# An antibody Fv against archaeal translation initiation factor 1A

The surface that the binder covers on archaeal translation initiation factor 1A is formed by a stretch near the N terminus and a helix and loop near the C terminus. It mixes hydrophobic side chains with polar and charged ones.

Target sequence: MVKKPRVPQQTEFKVRLPNRNENEMFALAIQLMGATQIKAQCEDGKERMCRIKGTMKKKVWIRAGDVLIIRLWDWQKDRADIIWRYFGTQSEHLKRNGYLNNLPV

Starting Fv: VH: QVQLQQSGPELVKPGASVKMSCKASGYTFTDYDMGWVKQRTGQGLEWIGEISIEEGFTYYNEKFKDKATLTADKSSNTAYMQLSSLTSEDSAVYFCARLARGYAFLLEYWGQGTTVTVSS VL: DIELTQSPASLSASVGETVTITCRASGNVNNRLAWYQQKQGKSPQLLVYKASNLADGVPSRFSGSGSGTQYSLKINSLQPEDFGSYYCQHTFSSYLPTFGGGTKLEIK

All structures and effects on binding described here are computed predictions, not measurements. Numbering is sequential along each chain. Binder residues are marked heavy-chain or light-chain, and unmarked residues belong to the target. Each variant is compared with the parent sequence, the best design up to that point.

## CDR-H2 and neighboring loops

Heavy-chain F57->L is predicted to destabilize the complex. In the parent, this CDR-H2 phenylalanine lies against F13, V15, T89, Q90 and H93, bridging the N-terminal stretch and the helix. The variant yields no reliable binding mode, so leucine's contacts are unknown, but it may be too small to replace the ring.

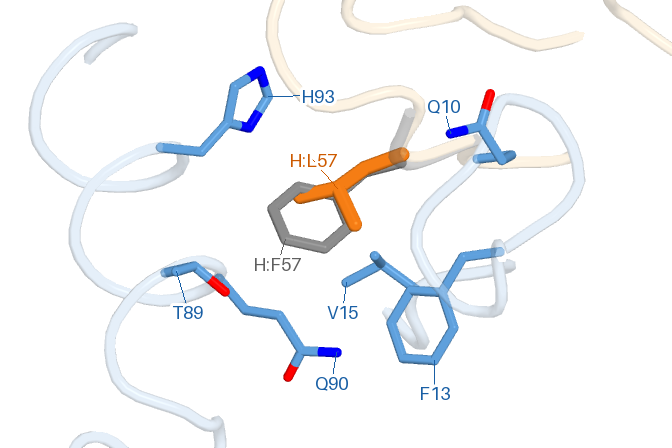
Heavy-chain F57->L near target F13, V15 and H93, with the old side chain gray, the new one orange and target residues blue. Throughout, dashed lines are the polar contacts of just the one model drawn; the text goes by what most predictions agree on, which may be fewer bonds.

Together, heavy-chain I53->P and light-chain Y95->G are predicted to stabilize the complex, and both enter the parent sequence. Neither residue at heavy-chain 53 makes a lasting target contact. In CDR-L3, the tyrosine rests against R20, whereas glycine only grazes P18 and R20. Light-chain I2 now meets R20, and heavy-chain E50 gains a hydrogen bond to N97 and contact with Y99, although heavy-chain E55 stops leaning on H93. The benefit may be indirect and cannot be assigned to either swap.

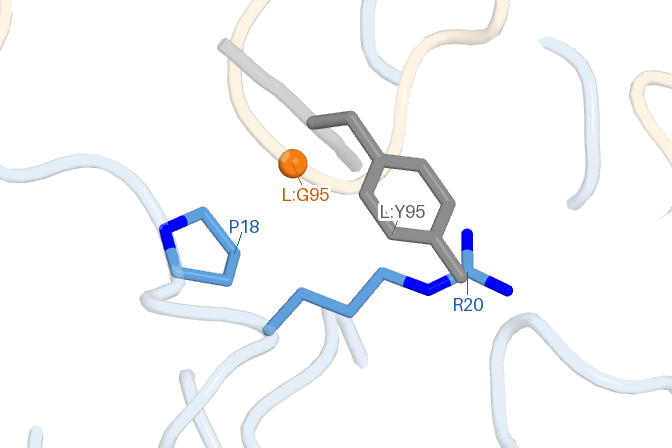
Light-chain Y95->G beside target P18 and R20.

Combining heavy-chain D33->T and G56->L with light-chain F92->L gives a predicted destabilization. The CDR-H1 aspartate hydrogen-bonds to H93 and N97 in the parent, while the glycine skims F13 and the phenylalanine skims R20 and N102. The variant cannot be placed with confidence. Lost hydrogen bonds or a strained loop at the former glycine are possible causes.

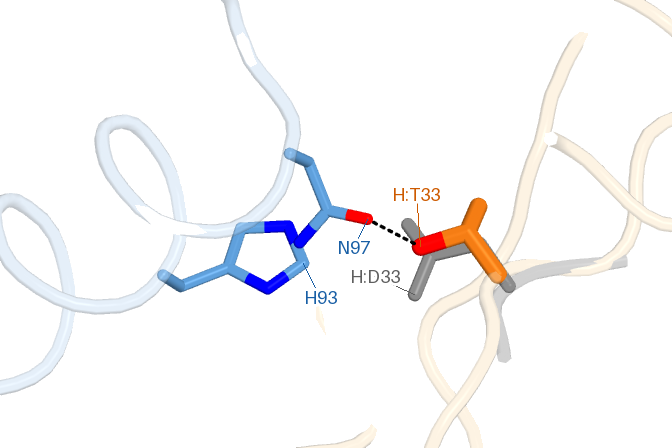
Heavy-chain D33->T with target H93 and N97.

## The heavy chain along the C-terminal helix

Heavy-chain Y59->I, R101->K and Y103->K are predicted to stabilize the complex and are carried forward. The CDR-H2 tyrosine touches V15, L17, H93 and L94 and hydrogen-bonds to H93. Isoleucine keeps V15 and L17 and reaches Y99, a suitably nonpolar setting. H93 now bonds to heavy-chain E55, while heavy-chain D33 loses its bonds to H93 and N97, and heavy-chain E50 its bond to N97.

In CDR-H3, the arginine sits against the like-charged R96, whereas its lysine replacement makes no steady contact, which may relieve repulsion. Heavy-chain 103 stays peripheral. The individual contributions are unresolved.

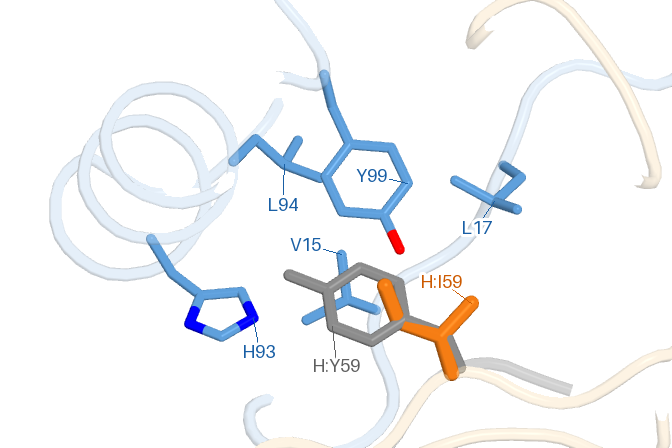
Heavy-chain Y59->I among target V15, L17, H93, L94 and Y99.

With heavy-chain F57->L, K103->R and F105->R, the predicted complex is less stable. Leucine keeps most of the ring's neighbors but loses H93. Heavy-chain R103 bonds to the V105 backbone but approaches the positive K95. Heavy-chain R105 trades contact with L17 for N97, including a bond to its backbone, and stays against Y99. The binder shifts, and heavy-chain A104 loses its hold on N97 and Y99. New polar contacts, including a salt bridge from heavy-chain D33 to R96, apparently do not compensate.

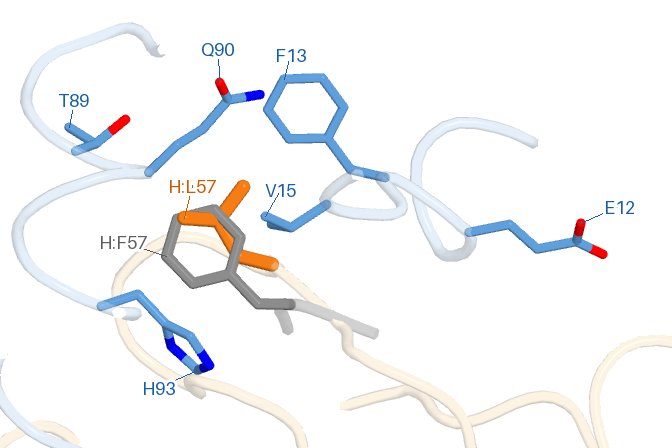
Heavy-chain F57->L with target F13, V15, T89, Q90 and H93.

The set of heavy-chain F57->W, I59->Y, K103->Y and F105->Y is predicted to destabilize the complex. Tryptophan covers the same residues as phenylalanine. Heavy-chain Y59 recovers its bond to H93 but gives up Y99, and heavy-chain E55 loses its own bond to H93. Heavy-chain Y103 remains marginal, and heavy-chain Y105 touches Y99 but not L17. Other contacts form with H93 and R96, so the contacts do not clearly explain the result.

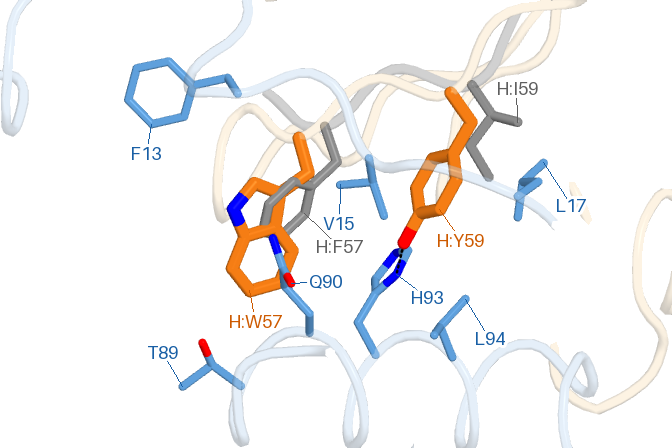
Heavy-chain F57->W and I59->Y near target F13, V15, L17 and H93.

## CDR-L3 and the patch around R20 and E43

Heavy-chain D33->N with light-chain F92->I, S93->G and L96->P is predicted to stabilize the complex, and all join the parent sequence. Asparagine hydrogen-bonds to N97, which the aspartate by now only brushes. Isoleucine loosens contact with R20, and proline sits lightly by L17. Glycine gives up the serine's bonds to E43 and the Y99 backbone, but neighboring light-chain S94 gains contact with F26. A reshaped CDR-L3 may seat that serine better, although no swap is tested alone.

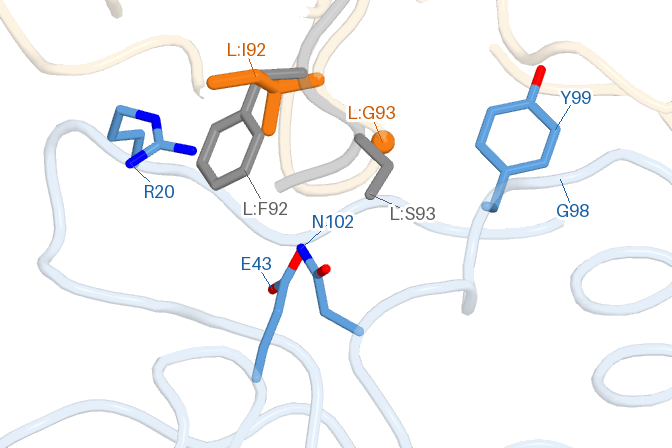
Light-chain S93->G and F92->I near target R20, E43 and Y99.

Light-chain S94->M is predicted to destabilize the complex strongly. Serine fits against P18 and F26 and hydrogen-bonds to both R20 and E43, as a hydroxyl that can donate and accept is suited to do. Methionine merely touches E43, suggesting that the site needs a small polar group.

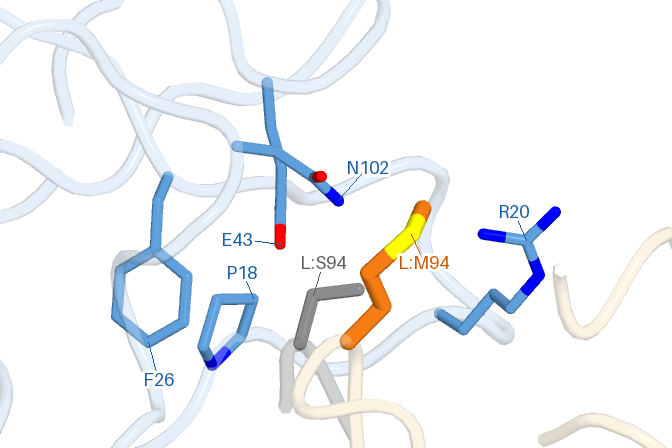
Light-chain S94->M among target P18, R20, F26 and E43.

Predicted stability is essentially unchanged by light-chain P96->N, and the parent keeps proline. Both residues only graze L17, consistent with a minor role in direct contact.

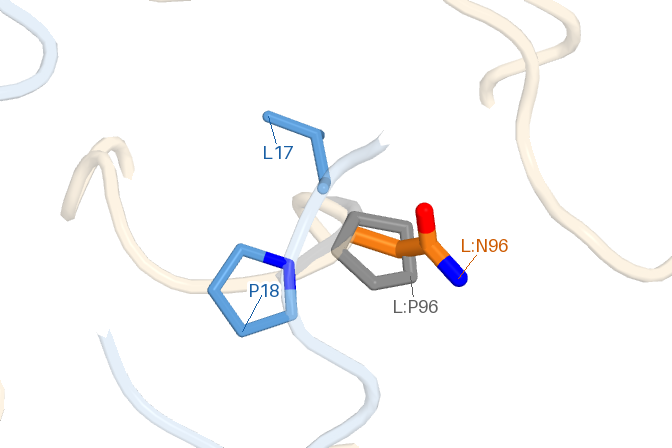
Light-chain P96->N beside target L17 and P18.

## The V15–L17 stretch and its flanks

Restoring heavy-chain I59->Y and K103->Y and light-chain G93->S and G95->Y causes a large predicted destabilization. Heavy-chain Y59 again trades Y99 for H93 and L94, and light-chain S93 regains its bonds to E43 and Y99. The other restored tyrosines touch the target only lightly. Meanwhile, heavy-chain N33 switches from N97 to H93, and light-chain S94 leaves F26. Recovered hydrogen bonds may matter less than the fit they disturb.

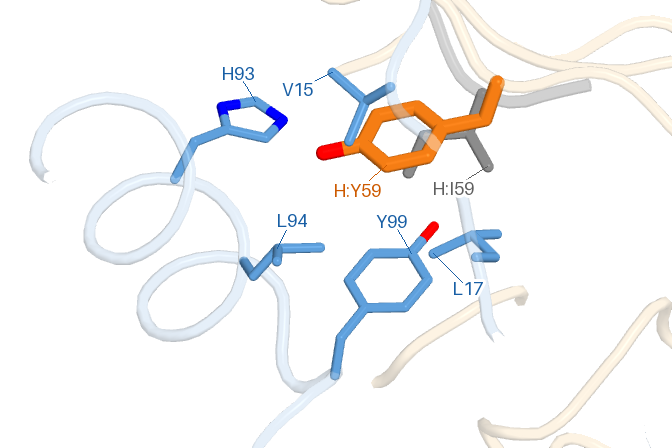
Heavy-chain I59->Y with target V15, L17, H93, L94 and Y99.

Heavy-chain F57->L and G102->E, combined with light-chain G93->L and S94->Q, are predicted to destabilize the complex severely. No dependable arrangement emerges. The swaps remove the bridging ring and the serine between R20 and E43. They also add bulk at glycines lying near R96–G98 (heavy-chain) and L17, F26 and Y99 (light-chain). Any of these could contribute.

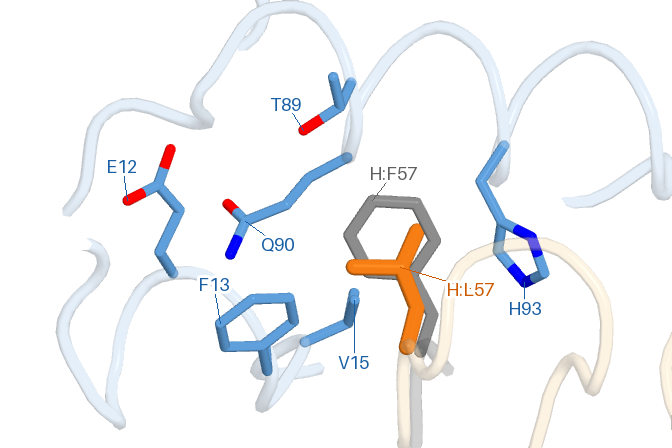
Heavy-chain F57->L near target F13, V15, T89 and H93.

On its own, heavy-chain I59->N is predicted to make the complex much less stable. Asparagine retains L17 but loses V15 and Y99, as might be expected of an amide on a hydrophobic patch. Light-chain S94 also loses F26 and its bond to E43, despite a new backbone bond between light-chain G95 and P18.

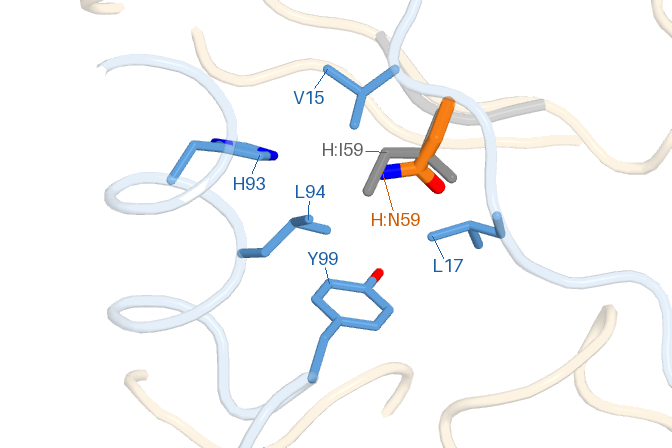
Heavy-chain I59->N with target V15, L17 and Y99.

A large predicted destabilization follows light-chain S94->F. The ring lies against R20 and E43 but cannot hydrogen-bond to them, and contact with P18 and F26 disappears. As with methionine, nonpolar bulk appears a poor substitute for the hydroxyl.

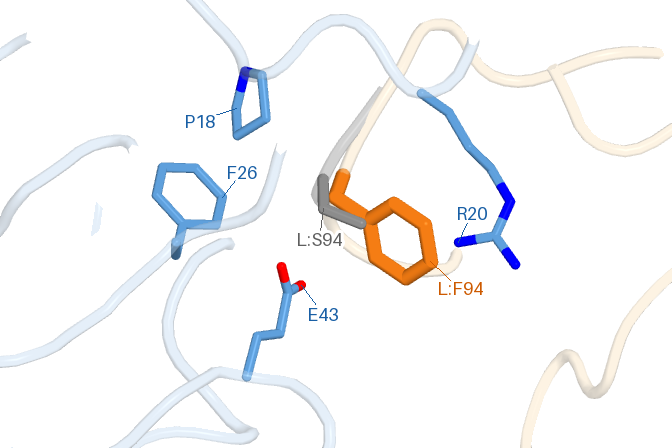
Light-chain S94->F among target P18, R20, F26 and E43.

Heavy-chain F57->T is predicted to destabilize the complex markedly. Threonine reaches V15 and H93 but not F13, T89 or Q90. Together with the leucine result, this suggests that the site needs a broad side chain to span it.

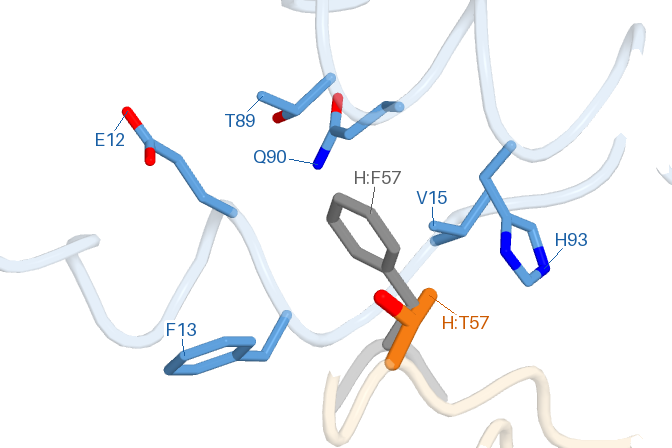
Heavy-chain F57->T with target F13, V15, T89, Q90 and H93.

For heavy-chain G56->L and F105->W with light-chain S94->W and G95->I, the prediction is a far less stable complex, with no trustworthy placement. In the parent, the glycines skim F13 (heavy-chain) and L17 and P18 (light-chain), while the phenylalanine meets L17 and Y99. Every swap adds bulk, and tryptophan removes the hydroxyl serving R20 and E43, so crowding and lost bonds are both plausible.

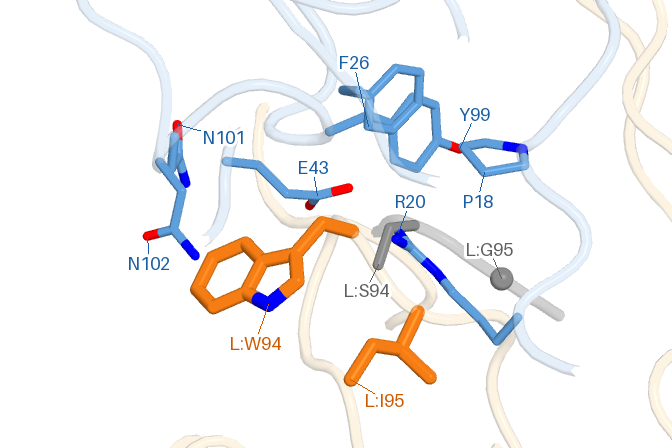
Light-chain S94->W and G95->I near target P18, R20, F26 and E43.

Pairing heavy-chain E55->Q with I59->F is predicted to destabilize the complex substantially. Glutamate forms a salt bridge with R96 and a hydrogen bond to H93, and neutral glutamine keeps neither. Phenylalanine, like tyrosine, touches V15, L17, H93 and L94 but misses Y99. Either change could account for the loss.

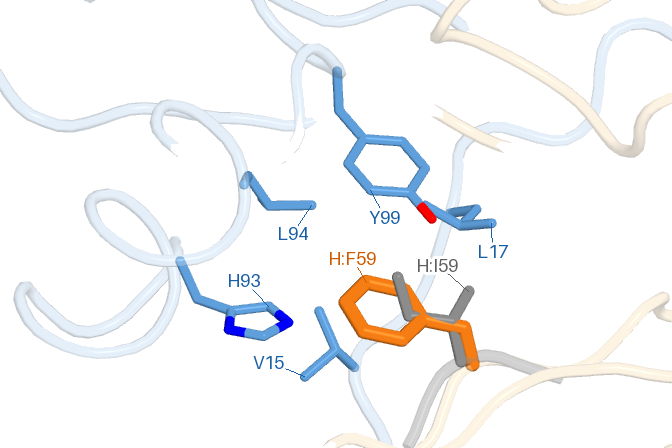
Heavy-chain I59->F with target V15, L17, H93, L94 and Y99.

Heavy-chain F105->Y alone is predicted to stabilize the complex and is retained. The ring stays against Y99 and leaves L17, while the light-chain G95 backbone gains a hydrogen bond to R20. The added hydroxyl has no evident bonding partner on the target, so the benefit may be indirect. This swap also appeared in the unfavorable variant containing heavy-chain W57, showing that a group's outcome need not apply to each member.

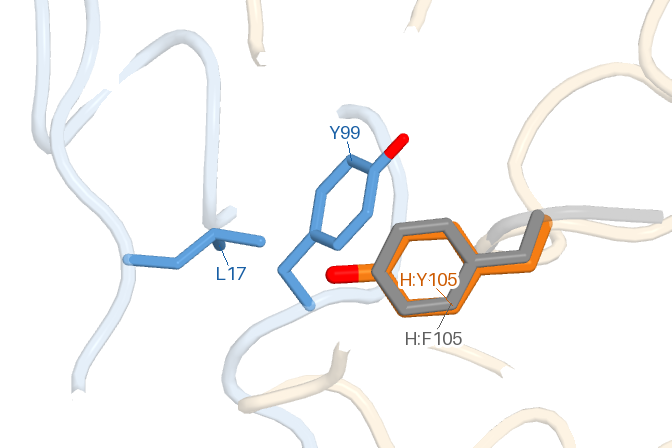
Heavy-chain F105->Y beside target L17 and Y99.

## The complete interface

This last variant is the best overall, with a confidently modeled interface and a complex predicted to be far more stable than the starting one.

Final Fv: VH: QVQLQQSGPELVKPGASVKMSCKASGYTFTDYNMGWVKQRTGQGLEWIGEISPEEGFTIYNEKFKDKATLTADKSSNTAYMQLSSLTSEDSAVYFCARLAKGKAYLLEYWGQGTTVTVSS VL: DIELTQSPASLSASVGETVTITCRASGNVNNRLAWYQQKQGKSPQLLVYKASNLADGVPSRFSGSGSGTQYSLKINSLQPEDFGSYYCQHTIGSGPPTFGGGTKLEIK

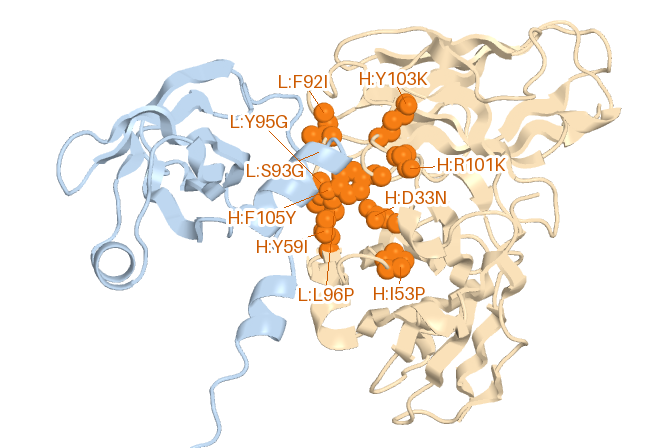
The whole final complex, with the target pale blue, the binder pale orange and side chains that differ from the start as orange spheres.

The predictions favor an aromatic ring at heavy-chain 57 spanning F13, V15 and the helix, beside the backbone bonds from heavy-chain T58 to F13 and V15. They favor a branched hydrophobic residue at heavy-chain 59 against V15, L17 and Y99, and tyrosine at heavy-chain 105 against Y99. At light-chain 94, they favor a small hydroxyl side chain linking R20 and E43.

With support only from combined swaps, they also favor an acid at heavy-chain 55 for R96 and H93, asparagine at heavy-chain 33 for N97, and glycines at light-chain 93 and 95. They disfavor smaller side chains at heavy-chain 57, asparagine at heavy-chain 59 and bulk at light-chain 94. More tentatively, they argue against aromatic rings at heavy-chain 59 and arginines close to the target's K95 and R96.